# Fitting a nanobody to a strand and helix of a DUF5615 protein

An exposed strand offers backbone hydrogen bonds, aromatic rings need nonpolar cover, and charged side chains need water or a partner. This site on a DUF5615 domain-containing protein from an Acidimicrobiales bacterium poses all three problems, with a tryptophan-rich strand, an acidic loop and an arginine-bearing helical stretch.

Target sequence: MRLLIDEMHSPRVAEALRADGWDAVALAEDGTLRGSPDARLLAVAVEAGRTMVTEDNGDFLRLAHLSRSEGNAHCGIIITASTRFYRGSVAYPNNLIEALRRFLAAPPVDGDTWVWWLS

Starting nanobody: EVQLVESGGGLVQPGGSLRLSCAASGSISSFYLMAWYRQAPGKGRELVAGIVYDDTTLYADSVKGRFTISRDNAKNTLYLQMNSLRPEDTAVYYCAFSDGQLVRLDNLDYWGQGTLVTVSS

This is the structural model for those sequences.
Amino acid sequence: MRLLIDEMHSPRVAEALRADGWDAVALAEDGTLRGSPDARLLAVAVEAGRTMVTEDNGDFLRLAHLSRSEGNAHCGIIITASTRFYRGSVAYPNNLIEALRRFLAAPPVDGDTWVWWLS
Amino acid sequence: EVQLVESGGGLVQPGGSLRLSCAASGSISSFYLMAWYRQAPGKGRELVAGIVYDDTTLYADSVKGRFTISRDNAKNTLYLQMNSLRPEDTAVYYCAFSDGQLVRLDNLDYWGQGTLVTVSS
């Protein structure tokens, strides 16, 4: 599974997952995508064959549904709820890195167009 | 198993308001996504509004600013307040819930039977 991590998350998340041998990139590592609309970021993930990792964001869910209703698939969306992975917490980003490690080791999903709330 | 029953549909003039209710047979506090969909004659079913377990809301562009989704966990009820109704809002409205961490937005886990909303002068 190949991840694209939203720009709101620390670049240390993608770095740690790559050190483990996972294929993960962060939007924060590509300055040309900074400030892009959510529709563009979702399209980038689909074109790259990557699962989007993003905070609980109604706009991403709406755009994913609209794209699906037009017959387009996406490679999955992982929601990192701010109540679980609060970026101001001392536990962050290590708590997110650990949760993604568990998910990647045994993904509870298959196919496309799924949304998963990470725990 | 949860059963969902919609109510509050009816005939209303353009510019009018309706409030839809979705009564659940059990607790709604543990659902990850609770949503309203609609299906107009000859069209596919579309997402209208959703509320996530943490109260994050989402709306279709066509209803944003006119419709408000809400819930009352004590009454196990999901609501859709529909204001400034237009003829193109005419559809059967369904509530649907997903109880797991895995959600497929084109096919949620539980569905009601629907309530008809007709907006006509």

Numbering runs sequentially along each chain, without an antibody scheme. All structures here are computed, so every effect on binding is a prediction.

Initially, the binder's CDR3 pairs with the backbone of target V115 and W117 and forms salt bridges to target D110 and R68. CDR1 and CDR2 also gather around W117. This design is the first lead.

## V52L/Y59Q/Q101V

V52L/Y59Q/Q101V ranks far lower than the starting design. In the lead's CDR2, V52 rests on target W117 and Y59 grazes target R62, while Q101 in CDR3 hydrogen-bonds to target W117 and S119. The mutant yields no reliable pose, so no single replacement can be blamed.

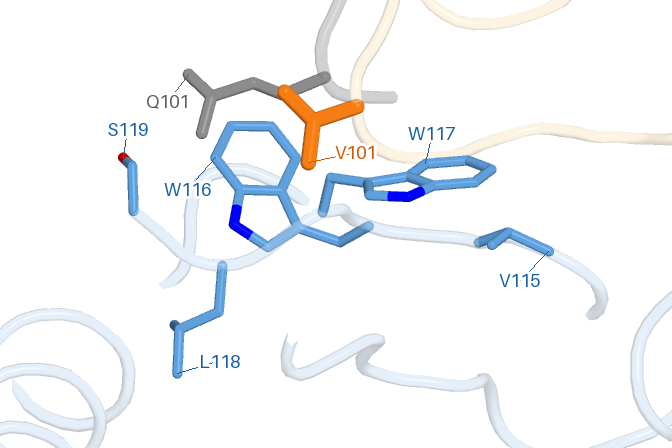
Q101V, overlaid on the earlier pose, with the old side chain gray, the new one orange and target V115 through S119 blue. Each close-up shows one of several predicted models, with close polar atoms joined by dashes; the text goes by what most predictions agree on, which may be fewer bonds.

## Y32F/L105A/D106E

The calculation strongly disfavors Y32F/L105A/D106E. In CDR1, F32 still meets target W117. In CDR3, A105 keeps target H65 but loses L61, and E106 exchanges the salt bridge to target R68 for a hydrogen bond to S67. Both losses may matter, though the pose also shifts.

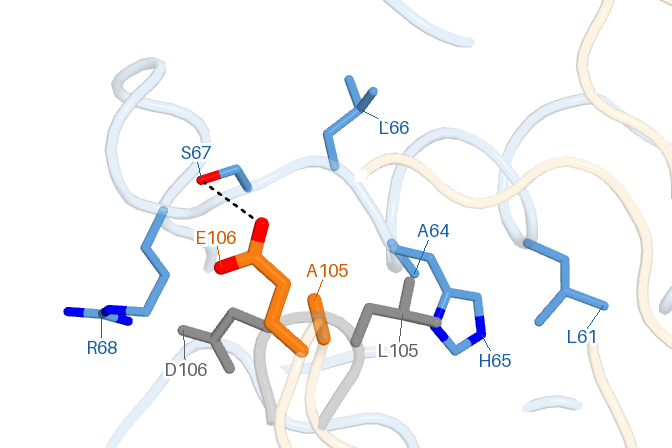
L105A/D106E beside target L61, H65, S67 and R68.

## Y53V/Y59E/D106R

Y53V/Y59E/D106R is a poorer predicted binder. CDR2 loses the contact between Y53 and target W117, and neither V53 nor E59 finds a lasting partner. In a shifted pose, binder R106 pairs with target D112 in place of R68. The new salt bridge apparently cannot offset the losses.

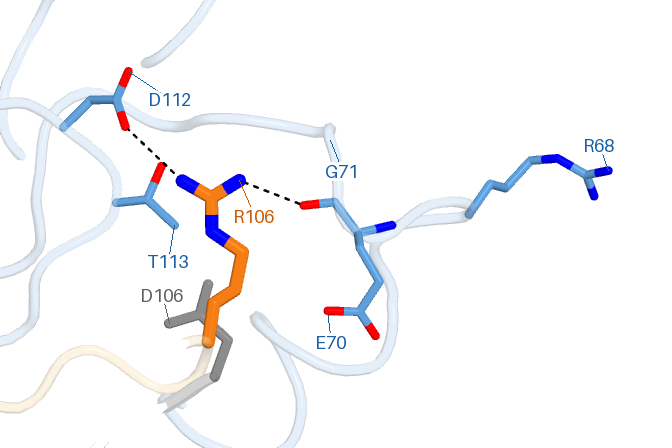
D106R with target R68, E70 and D112.

## Q101G

Q101G alone ranks much lower. The lead's glutamine lies against target W116, pairs backbones with W117, and adds hydrogen bonds to the W117 backbone and S119. Glycine removes the side chain and may loosen CDR3, but no dependable pose is available to confirm this.

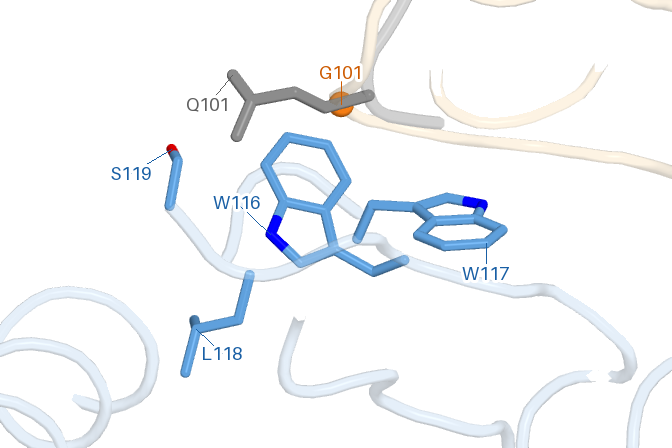
Q101G beside target W116, W117 and S119.

## V52T

V52T is favored by the calculation and becomes the current lead. Threonine keeps valine's branched shape but swaps a methyl for a hydroxyl, and this CDR2 residue now only brushes target W117. A more polar group may suit the spot, although the contacts do not explain the gain.

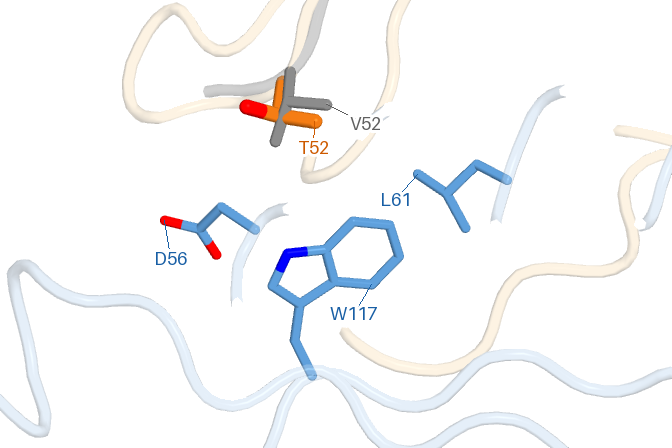
V52T among target D56, L61 and W117.

## V103I

Added to the T52 lead, V103I ranks lower. This CDR3 residue retains its backbone hydrogen bond to target V115, but its packing moves from target W117 to V115. Binder Q101 picks up contact with W117, so the reason for the decline is unclear.

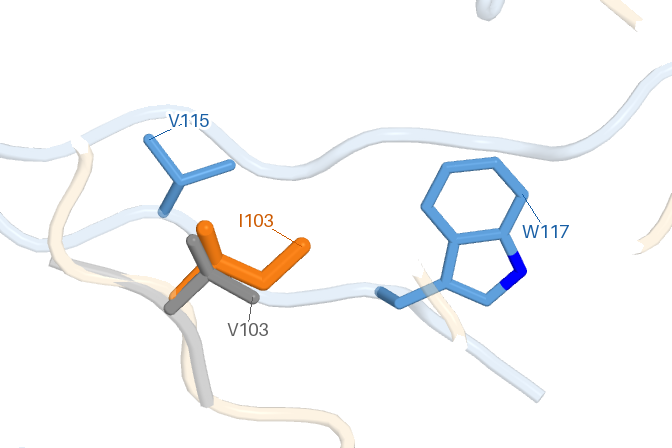
V103I against target V115 and W117.

## V103W

V103W makes a much poorer predicted binder. The indole reaches target L61, V115 and W117, yet binder Y53 loses W117 and binder L105 loses L61. Framework D61 also approaches the like-charged target D59. The large ring seems to win its contacts at its neighbors' expense.

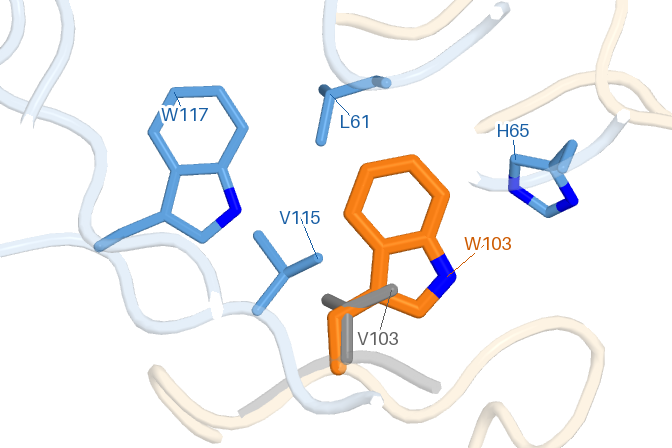
V103W with target L61, H65, V115 and W117.

## Y53S/T56A/V103N

Y53S/T56A/V103N is heavily disfavored. The nanobody adopts a different pose, with N103 bonding to target W117 and S119 instead of V115, which suggests that CDR3 has slipped along the strand. In CDR2, S53 loses target W117 while A56 arrives on it. New hydrogen bonds need not repay a rearranged interface.

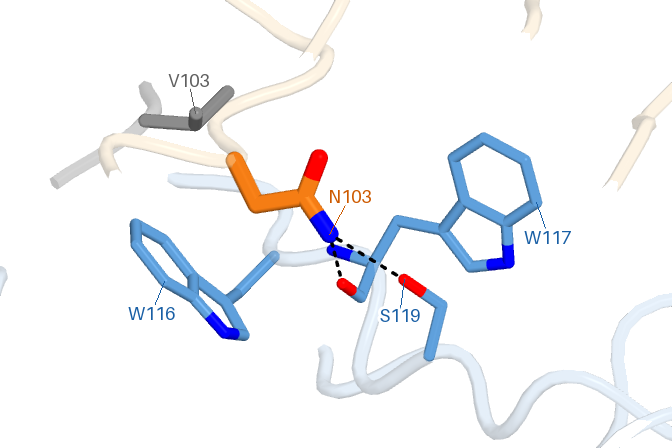
V103N near target W116, W117 and S119, with the old binder overlaid on the new pose.

## T56I/L58F/V103I

T56I/L58F/V103I ranks higher, and all three replacements join T52 in the current lead. In CDR2, T56 only skims target G58, whereas I56 packs against target D56 and L61. Binder F58 keeps target G58 and L61 and extends to R62 and H65, which binder I103 also touches. Binder L33 gains contact with H65, and framework Y37 and R45 gain hydrogen bonds to target H65 and S67, respectively.

Broader coverage of the helix plausibly helps. Since V103I is disfavored alone, it may be either useful or merely tolerated in this company.

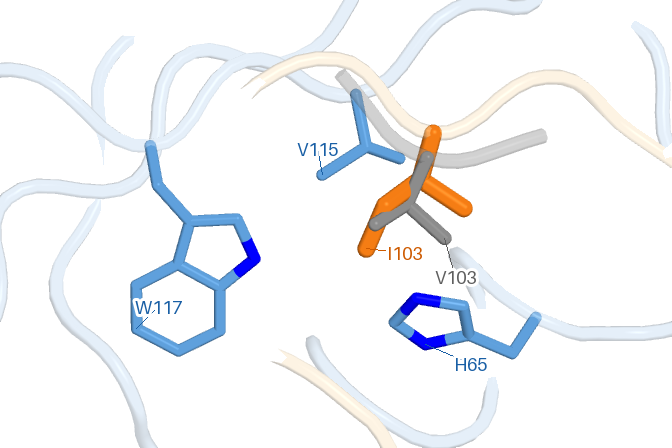
V103I with target H65, V115 and W117.

## I56L

I56L falls far below the new lead in rank. Leucine retains target D56 but leaves the nonpolar L61 for N57 and G58, and several framework contacts disappear. Because the two side chains are isomers, the position of the branch probably matters more than size.

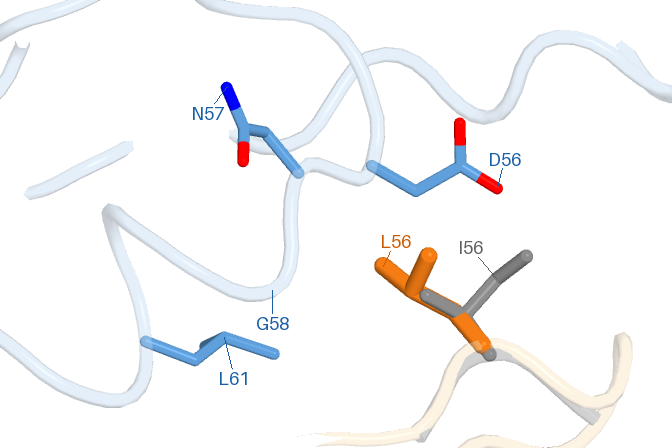
I56L beside target D56, N57, G58 and L61.

## F58L

The reversion F58L is strongly disfavored. Leucine holds target G58 and L61 but no longer reaches R62 or H65, and the contacts recently gained by binder L33, Y37 and R45 vanish. This single replacement isolates the value of F58 in the current lead, where its ring appears to seat the nanobody along the helix.

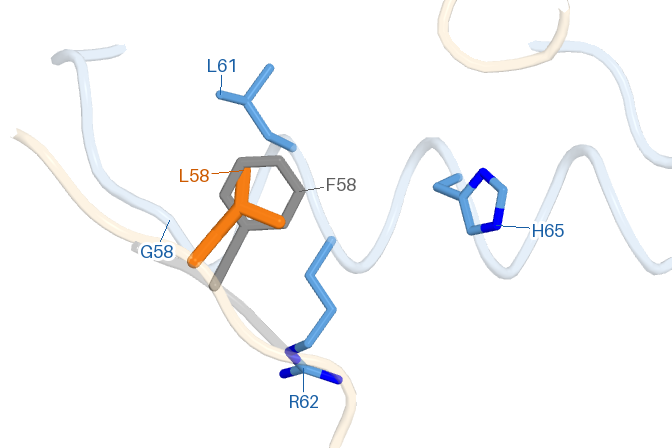
F58L against target G58, L61, R62 and H65.

## Y32V

With Y32V, the design is a far poorer predicted binder. Valine still touches target W117, but binder L33, Y37 and R45 again lose their contacts with target H65 and S67. The larger aromatic residue may position CDR1 in a way that valine cannot.

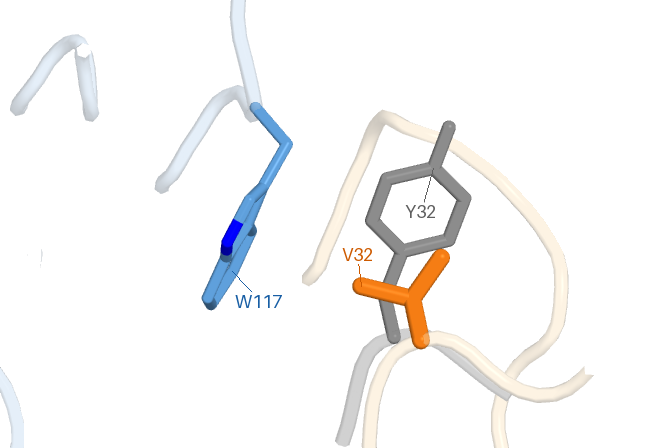
Y32V next to target W117.

## Q101E

Q101E ranks far lower. Glutamate preserves packing against target W116 and W117 and the backbone pairing, but loses the side-chain hydrogen bonds to the W117 backbone and S119. Glutamine's amide can donate hydrogen bonds and a carboxylate cannot, a likely reason why similar shape is insufficient.

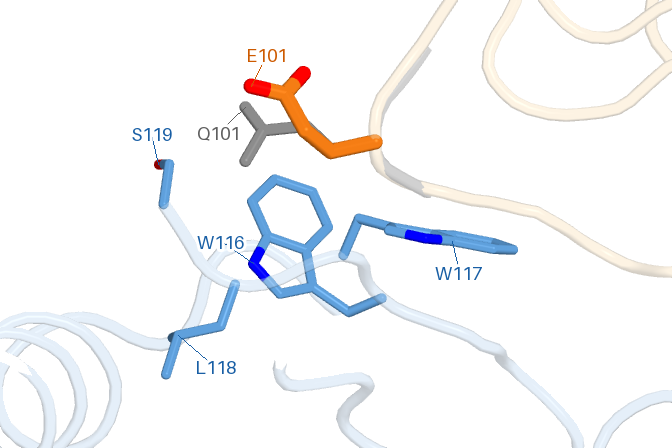
Q101E alongside target W116, W117 and S119.

## L105V

L105V is a better predicted binder and is carried forward. In the lead, this CDR3 leucine lies among target S67, R68, N72 and T113, while the shorter valine settles on H65 and S67. Binder R104 regains a hydrogen bond to the target D112 backbone, although binder L102 and D106 shed some contacts. A compact side chain may let the loop fit more comfortably.

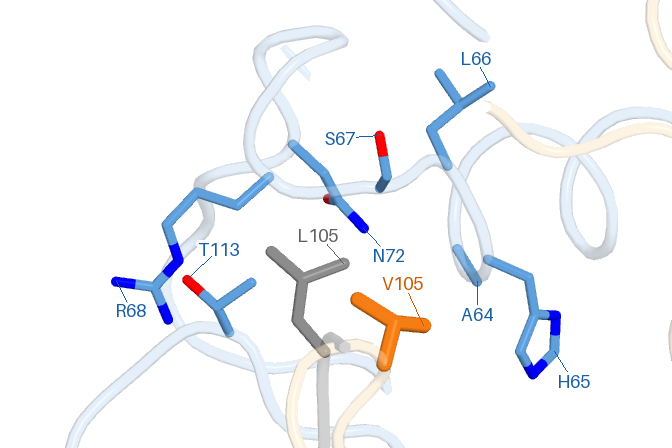
L105V with target H65, S67, R68, N72 and T113.

## F58Q/R104H/D106E

Against the V105 lead, the calculation sharply disfavors F58Q/R104H/D106E. Binder Q58 hydrogen-bonds to the helix backbone but leaves target H65. Binder H104 keeps target W114 while losing the bonds to D110 and D112, and binder E106 touches target R68 without a salt bridge. Lost charge pairing and lost ring contact could both contribute.

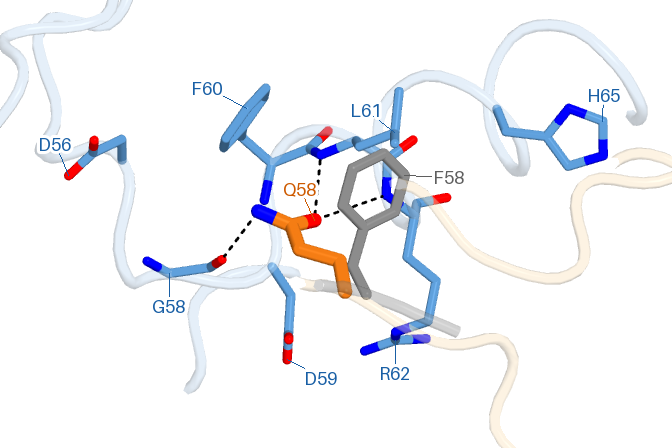
F58Q near target G58, D59, L61, R62 and H65.

## F58H

F58H ranks much lower, leaving the lead unchanged. Histidine touches only target L61, where phenylalanine also spans G58, R62 and H65. A ring alone seems inadequate: together with the leucine result, this points to a need for both breadth and nonpolar character.

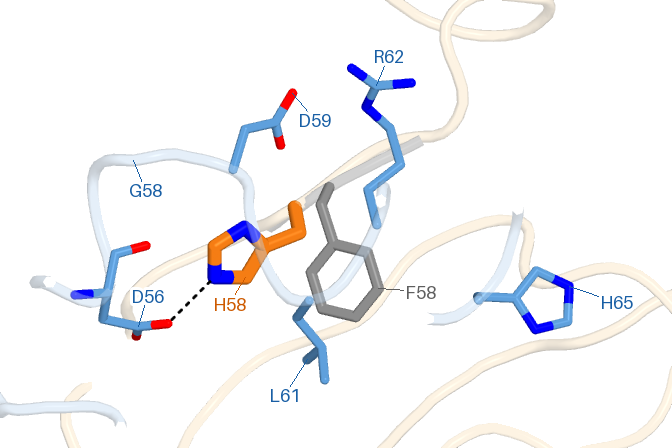
F58H beside target G58, L61, R62 and H65.

## V52T/T56I/L58F/V103I/L105V

The best design overall carries V52T/T56I/L58F/V103I/L105V and is a far better predicted binder than the starting nanobody, with a confidently modeled interface.

Final sequence: EVQLVESGGGLVQPGGSLRLSCAASGSISSFYLMAWYRQAPGKGRELVAGITYDDITFYADSVKGRFTISRDNAKNTLYLQMNSLRPEDTAVYYCAFSDGQLIRVDNLDYWGQGTLVTVSS

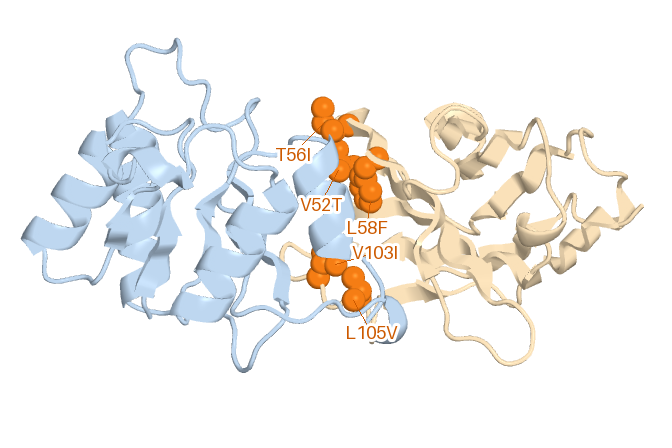
The final complex, with the target pale blue, the binder pale orange and side chains that differ from the start as orange spheres.

## What this target wants from a binder

Along the target strand, the predictions favor backbone pairing through binder positions 101 and 103, with a glutamine amide at 101 bonding to target W117 and S119. Position 103 suits a modest branched nonpolar residue, valine or isoleucine depending on its neighbors. Around target W117, the preferred design keeps aromatic Y32 and Y53 and places a small threonine at 52.

Along the helix, the calculation favors isoleucine at binder 56 against target L61, phenylalanine at 58 reaching to target H65, and a compact valine at 105. The best design also retains salt bridges from binder D61, R104 and D106 to target R62, D110 and R68, respectively, though none is tested alone.

The predictions argue against removing the amide at binder 101, crowding 103 with tryptophan, shrinking 32 to valine, moving the branch at 56, or making 58 smaller or more polar.